# An antibody interface on an AlpA family regulator

The surface this antibody covers consists mainly of a short helix and the loop that follows it, a patch that mixes polar side chains, small hydrophobic spots and exposed backbone. It belongs to an AlpA family transcriptional regulator from Pseudomonadota. All structures and binding effects here are computed predictions, not measurements.

Target sequence: MAQQFQEALIRKRAVLEMTGWSNSTLYNRIATGHFKPGVKVGSRMVAWPRSEVEAYIQARIAERDVEIGGAA

Starting antibody Fv: VH: EVQLVQSGAEVKKPGSSVKVSCKASGGSFNRYPISWVRQAPGQGLEWMGAIIPIYDHANYAQKFQGRVTITADESTSTAYMELSSLRSEDTAVYYCARGQLFLSVLDYWGQGTLVTVSS VL: NFMLTQPHSVSESPGKTVTISCTRSSGSIRLASVQWYQQRPGSAPTTVIYENNKRPSGVPDRFSGSIDSSSNSASLTISGLKTEDEADYYCQSLDRSVDELIFGGGTKLTVL

Co-folded model of the target and the binder:
């Protein structure tokens, strides 16, 4: 399998900035299975693959676009 | 095999508090959500909240905000649910249940803890 | 929160097929996956369907799940009914607006 050099791990602050979530919203959504937990990248550090956060956002946009008029 | 074992039945008076424990074994504890679900006699299931132990963060159903506290102890692989200001309507079986990562299913359940609130 | 409405009870004879509905009161049923749990008397619930139509290991293939956008509902279908299927059944989904798990009111299945 080809190596994925374009993938980056982003920290919680970047996730919150990209999604507009509060810290509590992030953890609430992980707790209910709506969002994946971060990967462990150190003894006290977690990070998220950027592609996962972007895919989540695109899925939410797609849901809205289907809801308001899919035909456009 | 993941197993969840809960503390024993309790009889409480109105106005008091109860703390139910849920000890996990046979799998990873820290990264999985532990939910608490109650069931009044002859009634349906009602989600109360959840915790992800490694983040030490609890999410509560709006109905129970201010009365429920969910905690976890990573060193003993045990989650706790404390319900305060008990009323007779809180008489129920209280279950802990483990969720999955990125799924909303509760796939392992404890045996349940009967809490009876009577004067 | 939205509500998930199930019939209070259903009954059917051994060997027949039953379908239990779960109708979502607001927002599309497709916004979050639907899970189904079986609860026998005196026991904790167990999962029979997750992610709308998937069976955990050990659940017989006569249990199936489906989603219908037009009726805004999920369905649990049990074919080849056995007396051991007599139980309460609950649907469950996520309310994404408030991050809460929502259960349906439950359906008592009687196998006569």
């Amino acid at each position: 399998m080809a190596q994925q050099f374009q993938e980056a791990l982003i920290r919680k602050r970047a996730v919150l900035e990209m999604t507009g979530w509060s810290n509590s919203t992030l953890y609430n959504r992980i707790a209910t299975g709506h969002f994946k937990p971060g990967v462990k990248v150190g003894s006290r550090m977690v990070a998220w693959p950027r592609s996962e956060v972007e895919a989540y956002i695109q899925a939410r946009i797609a849901e809205r676009d289907v809801e308001i008029g899919g035909a456009a | 095999e993941v197993q969840l074992v809960q503390s024993g039945a309790e009889v409480k008076k109105p106005g008091s508090s109860v703390k139910v424990s849920c000890k996990a074994s046979g799998g990873s504890f820290n990264r999985y959500p532990i939910s608490w679900v109650r069931q009044a006699p002859g009634q349906g299931l009602e989600w109360m909240g959840a915790i992800i132990p490694i983040y030490d963060h609890a999410n509560y159903a709006q109905k129970f905000q201010g009365r429920v506290t969910i905690t976890a102890d990573e060193s003993t692989s045990t989650a706790y649910m404390e319900l305060s200001s008990l009323r007779s309507e809180d008489t129920a079986v209280y279950y802990c249940a483990r969720g999955q990562l990125f799924l909303s299913v509760l796939d392992y359940w404890g045996q349940g803890t009967l809490v009876t609130v009577s004067s | 929160n939205f509500m998930l409405t199930q019939p209070h009870s259903v009954s059917e004879s051994p060997g027949k097929t039953v379908t239990i509905s779960c109708t979502r009161s607001s927002g599309s049923i497709r916004l979050a996956s639907v899970q189904w749990y079986q609860q026998r008397p005196g026991s904790a619930p167990t999962t029979v369907i997750y992610e709308n139509n998937k069976r955990p290991s050990g659940v017989p293939d006569r249990f199936s799940g489906s989603i219908d956008s037009s009726s805004n509902s999920a369905s649990l279908t049990i074919s080849g009914l056995k007396t051991e299927d007599e139980a309460d059944y609950y649907c469950q989904s996520l309310d994404r607006s408030v991050d809460e798990l929502i259960f349906g009111g439950g359906t008592k299945l009687t196998v006569l």

Each design mutates the template, meaning the best design so far. Antibody residues are always marked heavy or light, and all others belong to the target. Numbering runs sequentially along each chain.

## The helix face and the adjoining loop

Q: Heavy His57, in CDR-H2, rests against Ser24 and Tyr27 and hydrogen bonds to Asn28. What does heavy H57Y do?

A: Predicted affinity is far lower. The model finds no reliable binding arrangement, so the cause is uncertain, though the larger ring may be hard to accommodate against the helix.

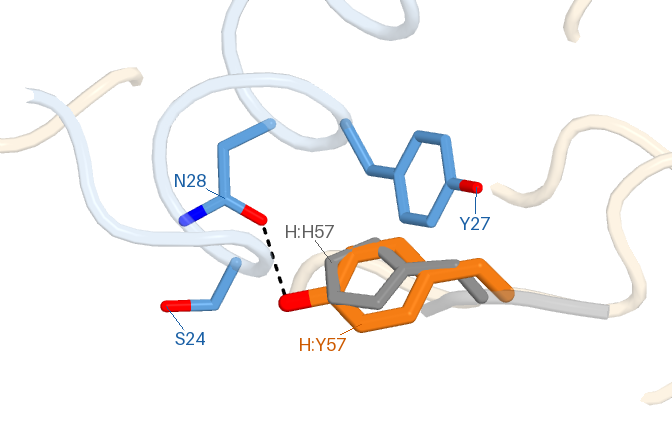
Heavy H57Y, with the old side chain in gray, the new one in orange, and target Ser24, Tyr27 and Asn28 in blue. Only one of the repeated predictions is pictured each time, with dashes for its possible hydrogen bonds; the description keeps to bonds found in a majority of the models.

Q: Heavy Phe102, in CDR-H3, lies along His34, Phe35 and Lys36. How does heavy F102M fare?

A: It is a poorer predicted binder, with no dependable structure to inspect. A flexible methionine may take up space without fitting the loop as the flat ring does.

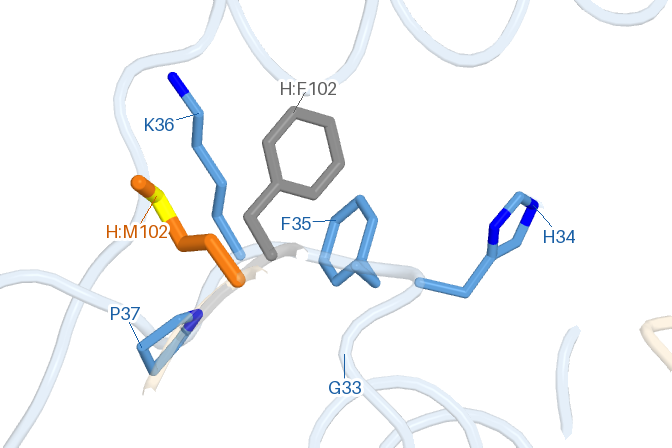
Heavy F102M beside the target loop from Gly33 to Pro37.

Q: The backbone of heavy Leu103 hydrogen bonds to that of Gly33. What happens with heavy L103Y?

A: The mutation is predicted to be neutral, and the template stays. Tyrosine only grazes Thr32 and Gly33, while heavy Phe102 loses contact with His34. The added ring seems to find little to grip.

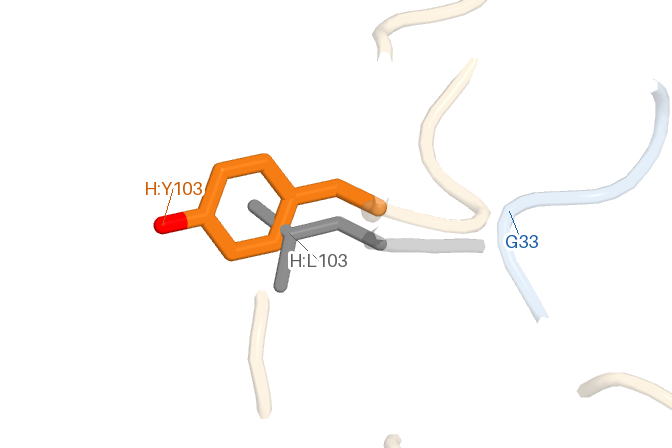
Heavy L103Y near target Gly33.

Q: Heavy H57P puts proline in place of the histidine that meets Ser24, Tyr27 and Asn28. What is the effect?

A: By the model, this design is much less likely to bind, and its placement is unresolved. Proline cannot reproduce histidine's side-chain hydrogen bond and may also distort CDR-H2.

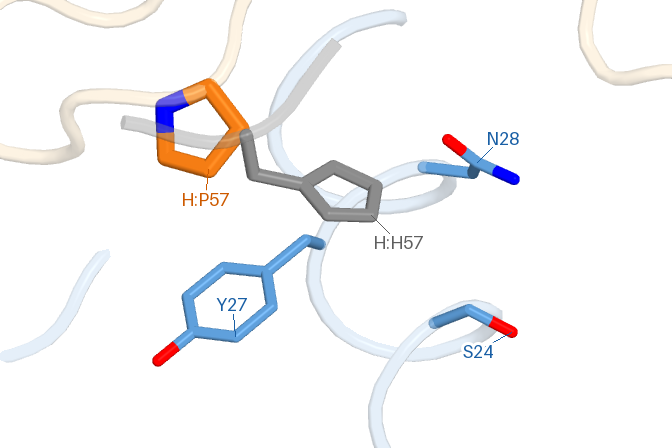
Heavy H57P facing target Ser24, Tyr27 and Asn28.

Q: Light Leu94, in CDR-L3, sits against Thr32 and His34. How does its isomer perform in light L94I?

A: The design is expected to be a much weaker binder. No trustworthy complex emerges, but isoleucine branches closer to the backbone, suggesting that shape matters here beyond hydrophobicity.

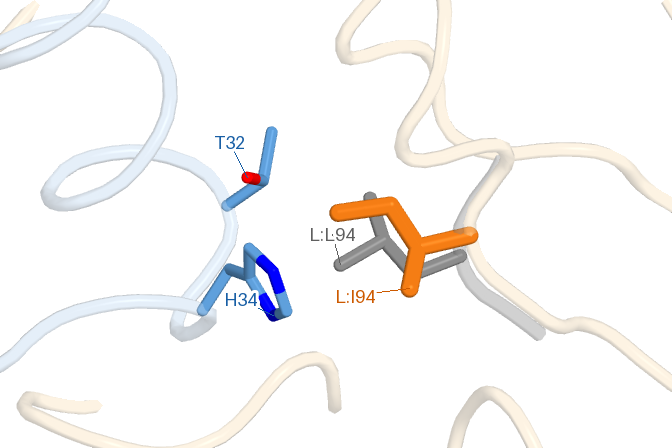
Light L94I with target Thr32 and His34.

Q: Heavy Ser104 hydrogen bonds to the backbone of Thr32. What comes of heavy S104N?

A: Predicted affinity is lower, and the new contacts cannot be assigned with confidence. Asparagine can also donate a hydrogen bond, but it may be too long for this spacing.

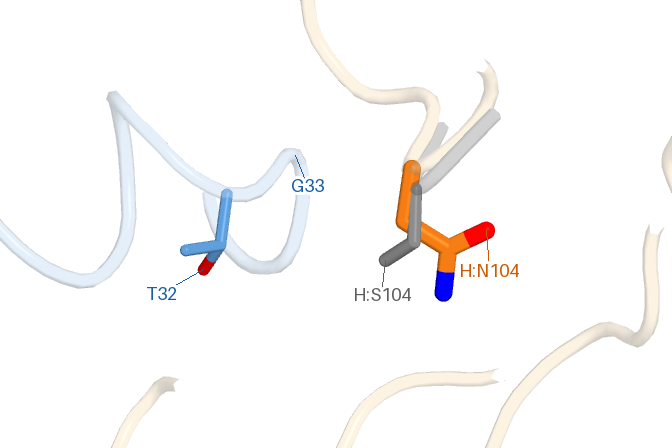
Heavy S104N next to target Thr32 and Gly33.

Q: And heavy S104H, which puts a ring where serine meets the Thr32 backbone?

A: This is predicted to be strongly deleterious, again without a settled complex. Histidine is bulkier than asparagine and fares worse, which points to limited room.

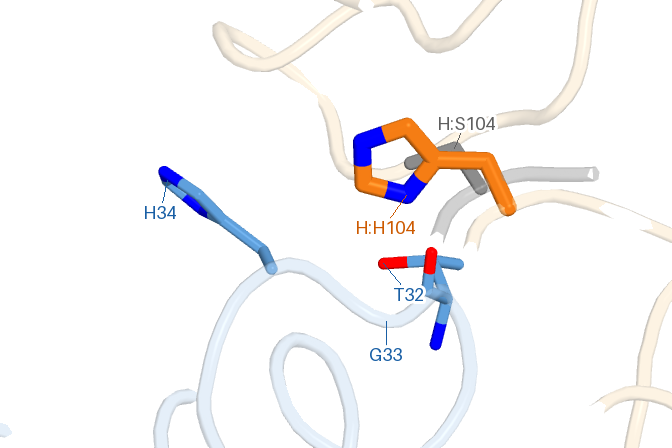
Heavy S104H alongside target Thr32, Gly33 and His34.

Q: Heavy Asn59, in CDR-H2, leans on Asn28. What does heavy N59S change?

A: Predicted affinity is higher, and this design becomes the template. Serine keeps the contact and adds a hydrogen bond to Asn28, probably because its shorter side chain places the hydroxyl at a suitable distance. That appears to outweigh the loss of the backbone bond between heavy Leu103 and Gly33.

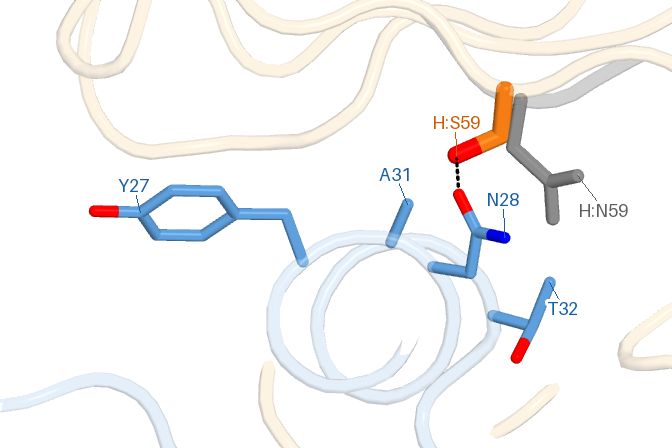
Heavy N59S among target Tyr27, Asn28, Ala31 and Thr32.

## The heavy chain around Ile30 and Gly33

Q: Heavy Leu103 now only brushes Thr32 and Gly33. How does heavy L103K do?

A: It is a better predicted binder, and the mutation is carried forward. Lysine touches the same residues just as lightly, so the contacts do not explain the gain. A charged side chain may simply suit a position with so little packing.

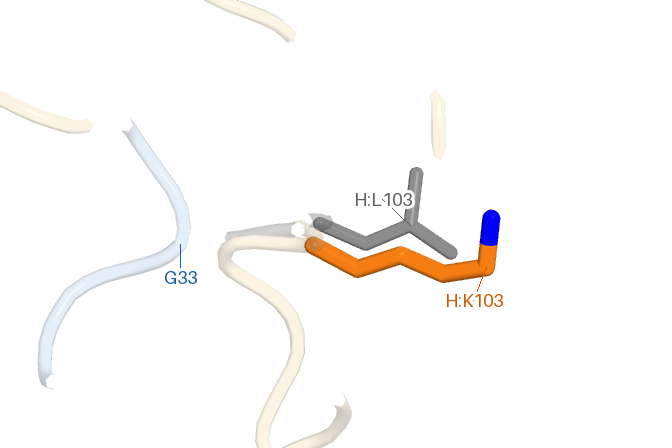
Heavy L103K near target Gly33.

Q: Heavy Tyr55, in CDR-H2, presses against Tyr27 and Ile30. What follows from heavy Y55N?

A: Predicted affinity is about the same, so the template keeps tyrosine. Asparagine still reaches Tyr27 but gives up Ile30, suggesting that a large ring is dispensable here.

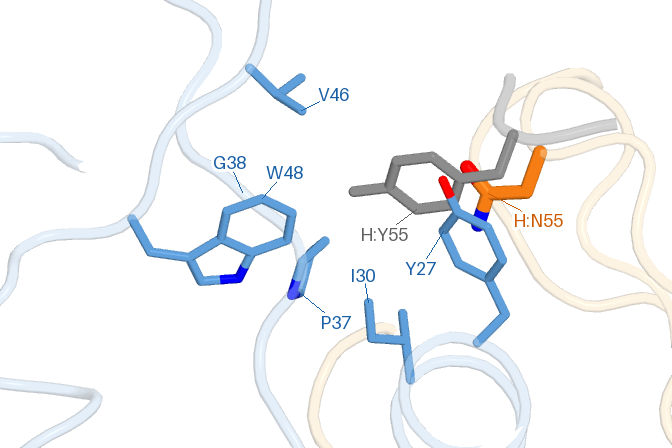
Heavy Y55N with target residues including Tyr27, Ile30 and Val46.

Q: Heavy Phe102 still spans His34, Phe35 and Lys36. What about heavy F102I?

A: The design is far less likely to bind, by the model. Isoleucine retains only Lys36, and its branched shape probably occupies the space without covering the loop. Light Arg96 gains a hydrogen bond to His34 and contact with Arg60, but these do not compensate.

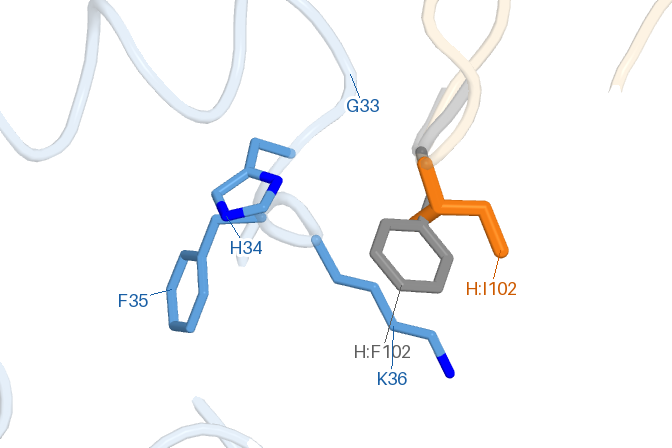
Heavy F102I beside target Gly33, His34, Phe35 and Lys36.

Q: Heavy F102G removes the side chain that lies on His34, Phe35 and Lys36. What is the result?

A: The design is expected to be a stronger binder and becomes the template. Glycine makes a backbone-to-backbone hydrogen bond with Ile30. Around it, heavy Leu101 gains contact with Ile30, heavy Ile54 reaches Arg44, heavy Ile52 trades Ile30 for Tyr27, and heavy Pro33 leaves Ala31.

Having no side chain probably lets CDR-H3 settle differently against the target. Methionine and isoleucine would sacrifice the ring's fit without offering that freedom.

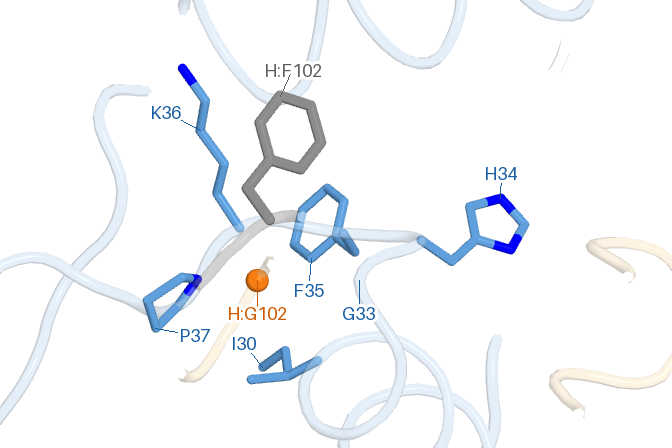
Heavy F102G with target Ile30 and the loop from Gly33 to Pro37.

Q: In this template, heavy His57 still touches Ser24 and Tyr27 and bonds to Asn28. How does heavy H57Y fare now?

A: It is a poorer predicted binder than the template. Tyrosine keeps those partners, including the hydrogen bond, but heavy Gly102 and heavy Leu101 lose Ile30, and heavy Ile54 loses Arg44. Contacts gained elsewhere with Ala31, Ile30 and Val46 do not make up for this. The larger ring may nudge the heavy chain out of position.

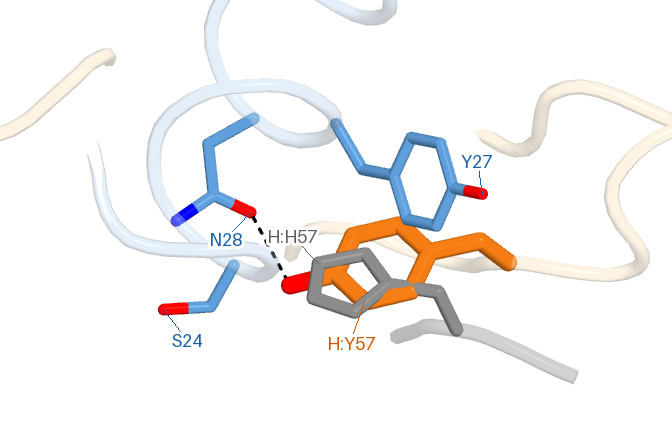
Heavy H57Y against target Ser24, Tyr27 and Asn28.

Q: Heavy Leu101, in CDR-H3, bridges Ile30 and Pro37. What does heavy L101W bring?

A: The mutation is predicted to be deleterious. Tryptophan holds only Pro37, and Arg44 loses both its contact with heavy Ile54 and a salt bridge to heavy Glu74 in the framework. Heavy Arg31 gains a hydrogen bond to the Gly38 backbone, and heavy Pro33 and heavy Ile52 return to their starting contacts. The extra bulk seems to shift the interface into a less favorable fit.

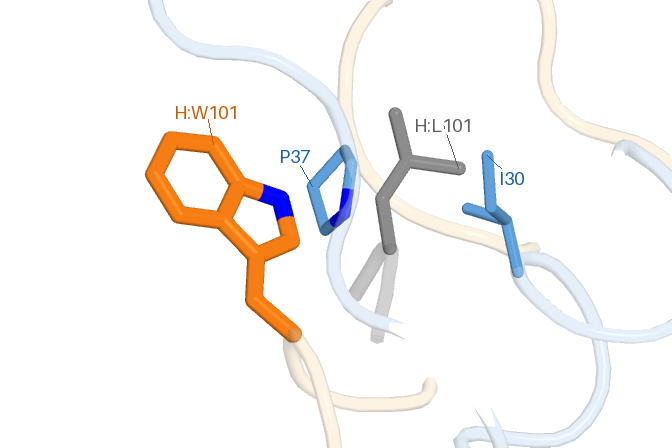
Heavy L101W with target Ile30 and Pro37.

## The light chain at Arg29

Q: Light Asp99, in CDR-L3, contacts Asn28, forms a salt bridge with Arg29 and hydrogen bonds to His34. What happens with light D99V?

A: Predicted affinity is much lower. Valine nestles against Asn28, Arg29 and Thr32, and heavy Pro33 regains Ala31, but the salt bridge and hydrogen bond are gone. Nonpolar contact appears to be a poor substitute for them.

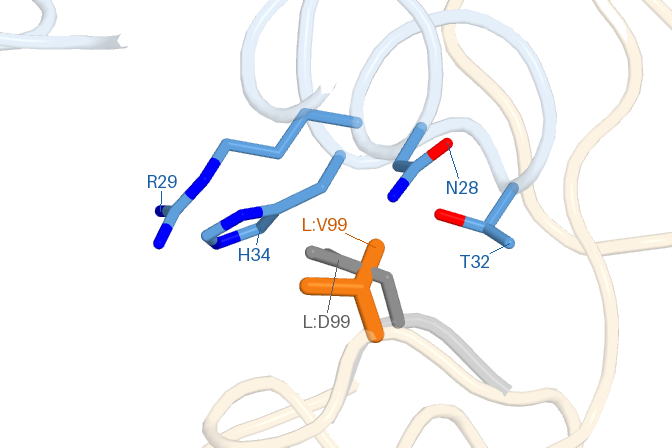
Light D99V among target Asn28, Arg29, Thr32 and His34.

Q: Light D99F swaps the same aspartate, partner to Asn28, Arg29 and His34, for an aromatic ring. How does that compare with the template?

A: It is a far poorer predicted binder. Phenylalanine lies against Arg29 and His34, light Arg96 picks up a hydrogen bond to His34, and heavy Ser59 loses its packing against Asn28. Both hydrophobic replacements leave Arg29 without its acidic partner, which likely explains the shared result.

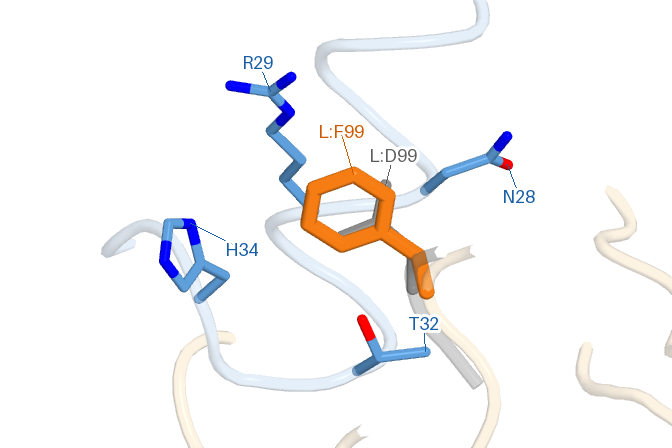
Light D99F among target Asn28, Arg29, Thr32 and His34.

## CDR-H2 beside Tyr27

Q: Heavy Tyr55 now rests on Tyr27 alone. What is the effect of removing its hydroxyl with heavy Y55F?

A: The design is expected to be a weaker binder. Phenylalanine keeps Tyr27 and adds Ile30 and Val46, but light Asp99 loses its hydrogen bond to His34. Since asparagine is tolerated in an earlier template, this position may prefer a polar group to extra hydrophobic contact.

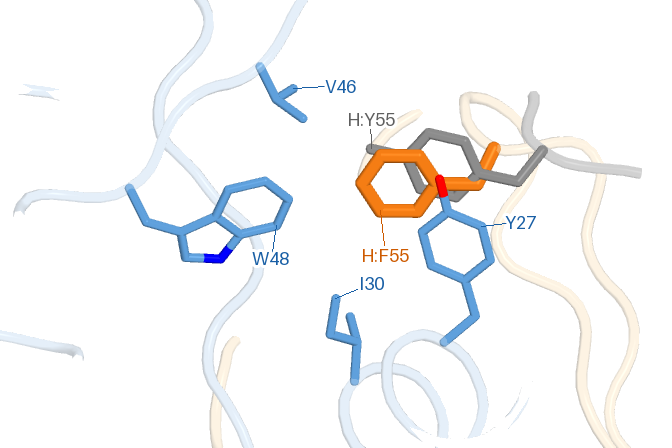
Heavy Y55F beside target Tyr27, Ile30, Val46 and Trp48.

## The whole interface

The best design overall carries heavy N59S + F102G + L103K. Its predicted affinity is far higher than that of the starting antibody, and its interface is modelled with confidence.

Final antibody Fv: VH: EVQLVQSGAEVKKPGSSVKVSCKASGGSFNRYPISWVRQAPGQGLEWMGAIIPIYDHASYAQKFQGRVTITADESTSTAYMELSSLRSEDTAVYYCARGQLGKSVLDYWGQGTLVTVSS VL: NFMLTQPHSVSESPGKTVTISCTRSSGSIRLASVQWYQQRPGSAPTTVIYENNKRPSGVPDRFSGSIDSSSNSASLTISGLKTEDEADYYCQSLDRSVDELIFGGGTKLTVL

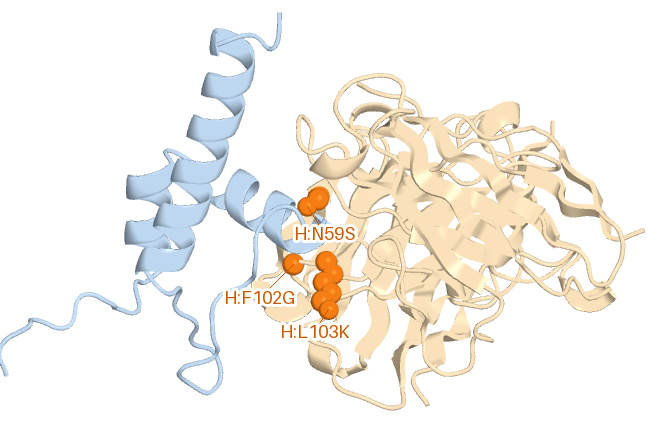
The final complex, with the target in pale blue, the antibody in pale orange, and heavy N59S + F102G + L103K marked by orange spheres.

Along the target helix, the predictions favor modestly sized hydrogen-bonding partners for Asn28: histidine at heavy 57 and serine at heavy 59. Arg29 calls for a negative charge, supplied by light Asp99. Beside Tyr27, heavy 55 appears to suit a side chain with a polar end.

Where the helix turns into the loop, they favor a close backbone approach, with heavy Gly102 bonding to Ile30 and the small heavy Ser104 to Thr32. Leucine provides the packing, at heavy 101 against Ile30 and Pro37 and at light 94 against Thr32 and His34. Lysine is preferred at heavy 103, although it hardly meets the target.

The changes to avoid, by the model, are extra bulk at heavy 57, 101 or 104, proline at heavy 57, methionine or isoleucine at heavy 102, isoleucine at light 94, phenylalanine at heavy 55, and hydrophobic replacements for light Asp99. On this surface, well-placed polar bonds and a close fit are predicted to count for more than larger hydrophobic side chains.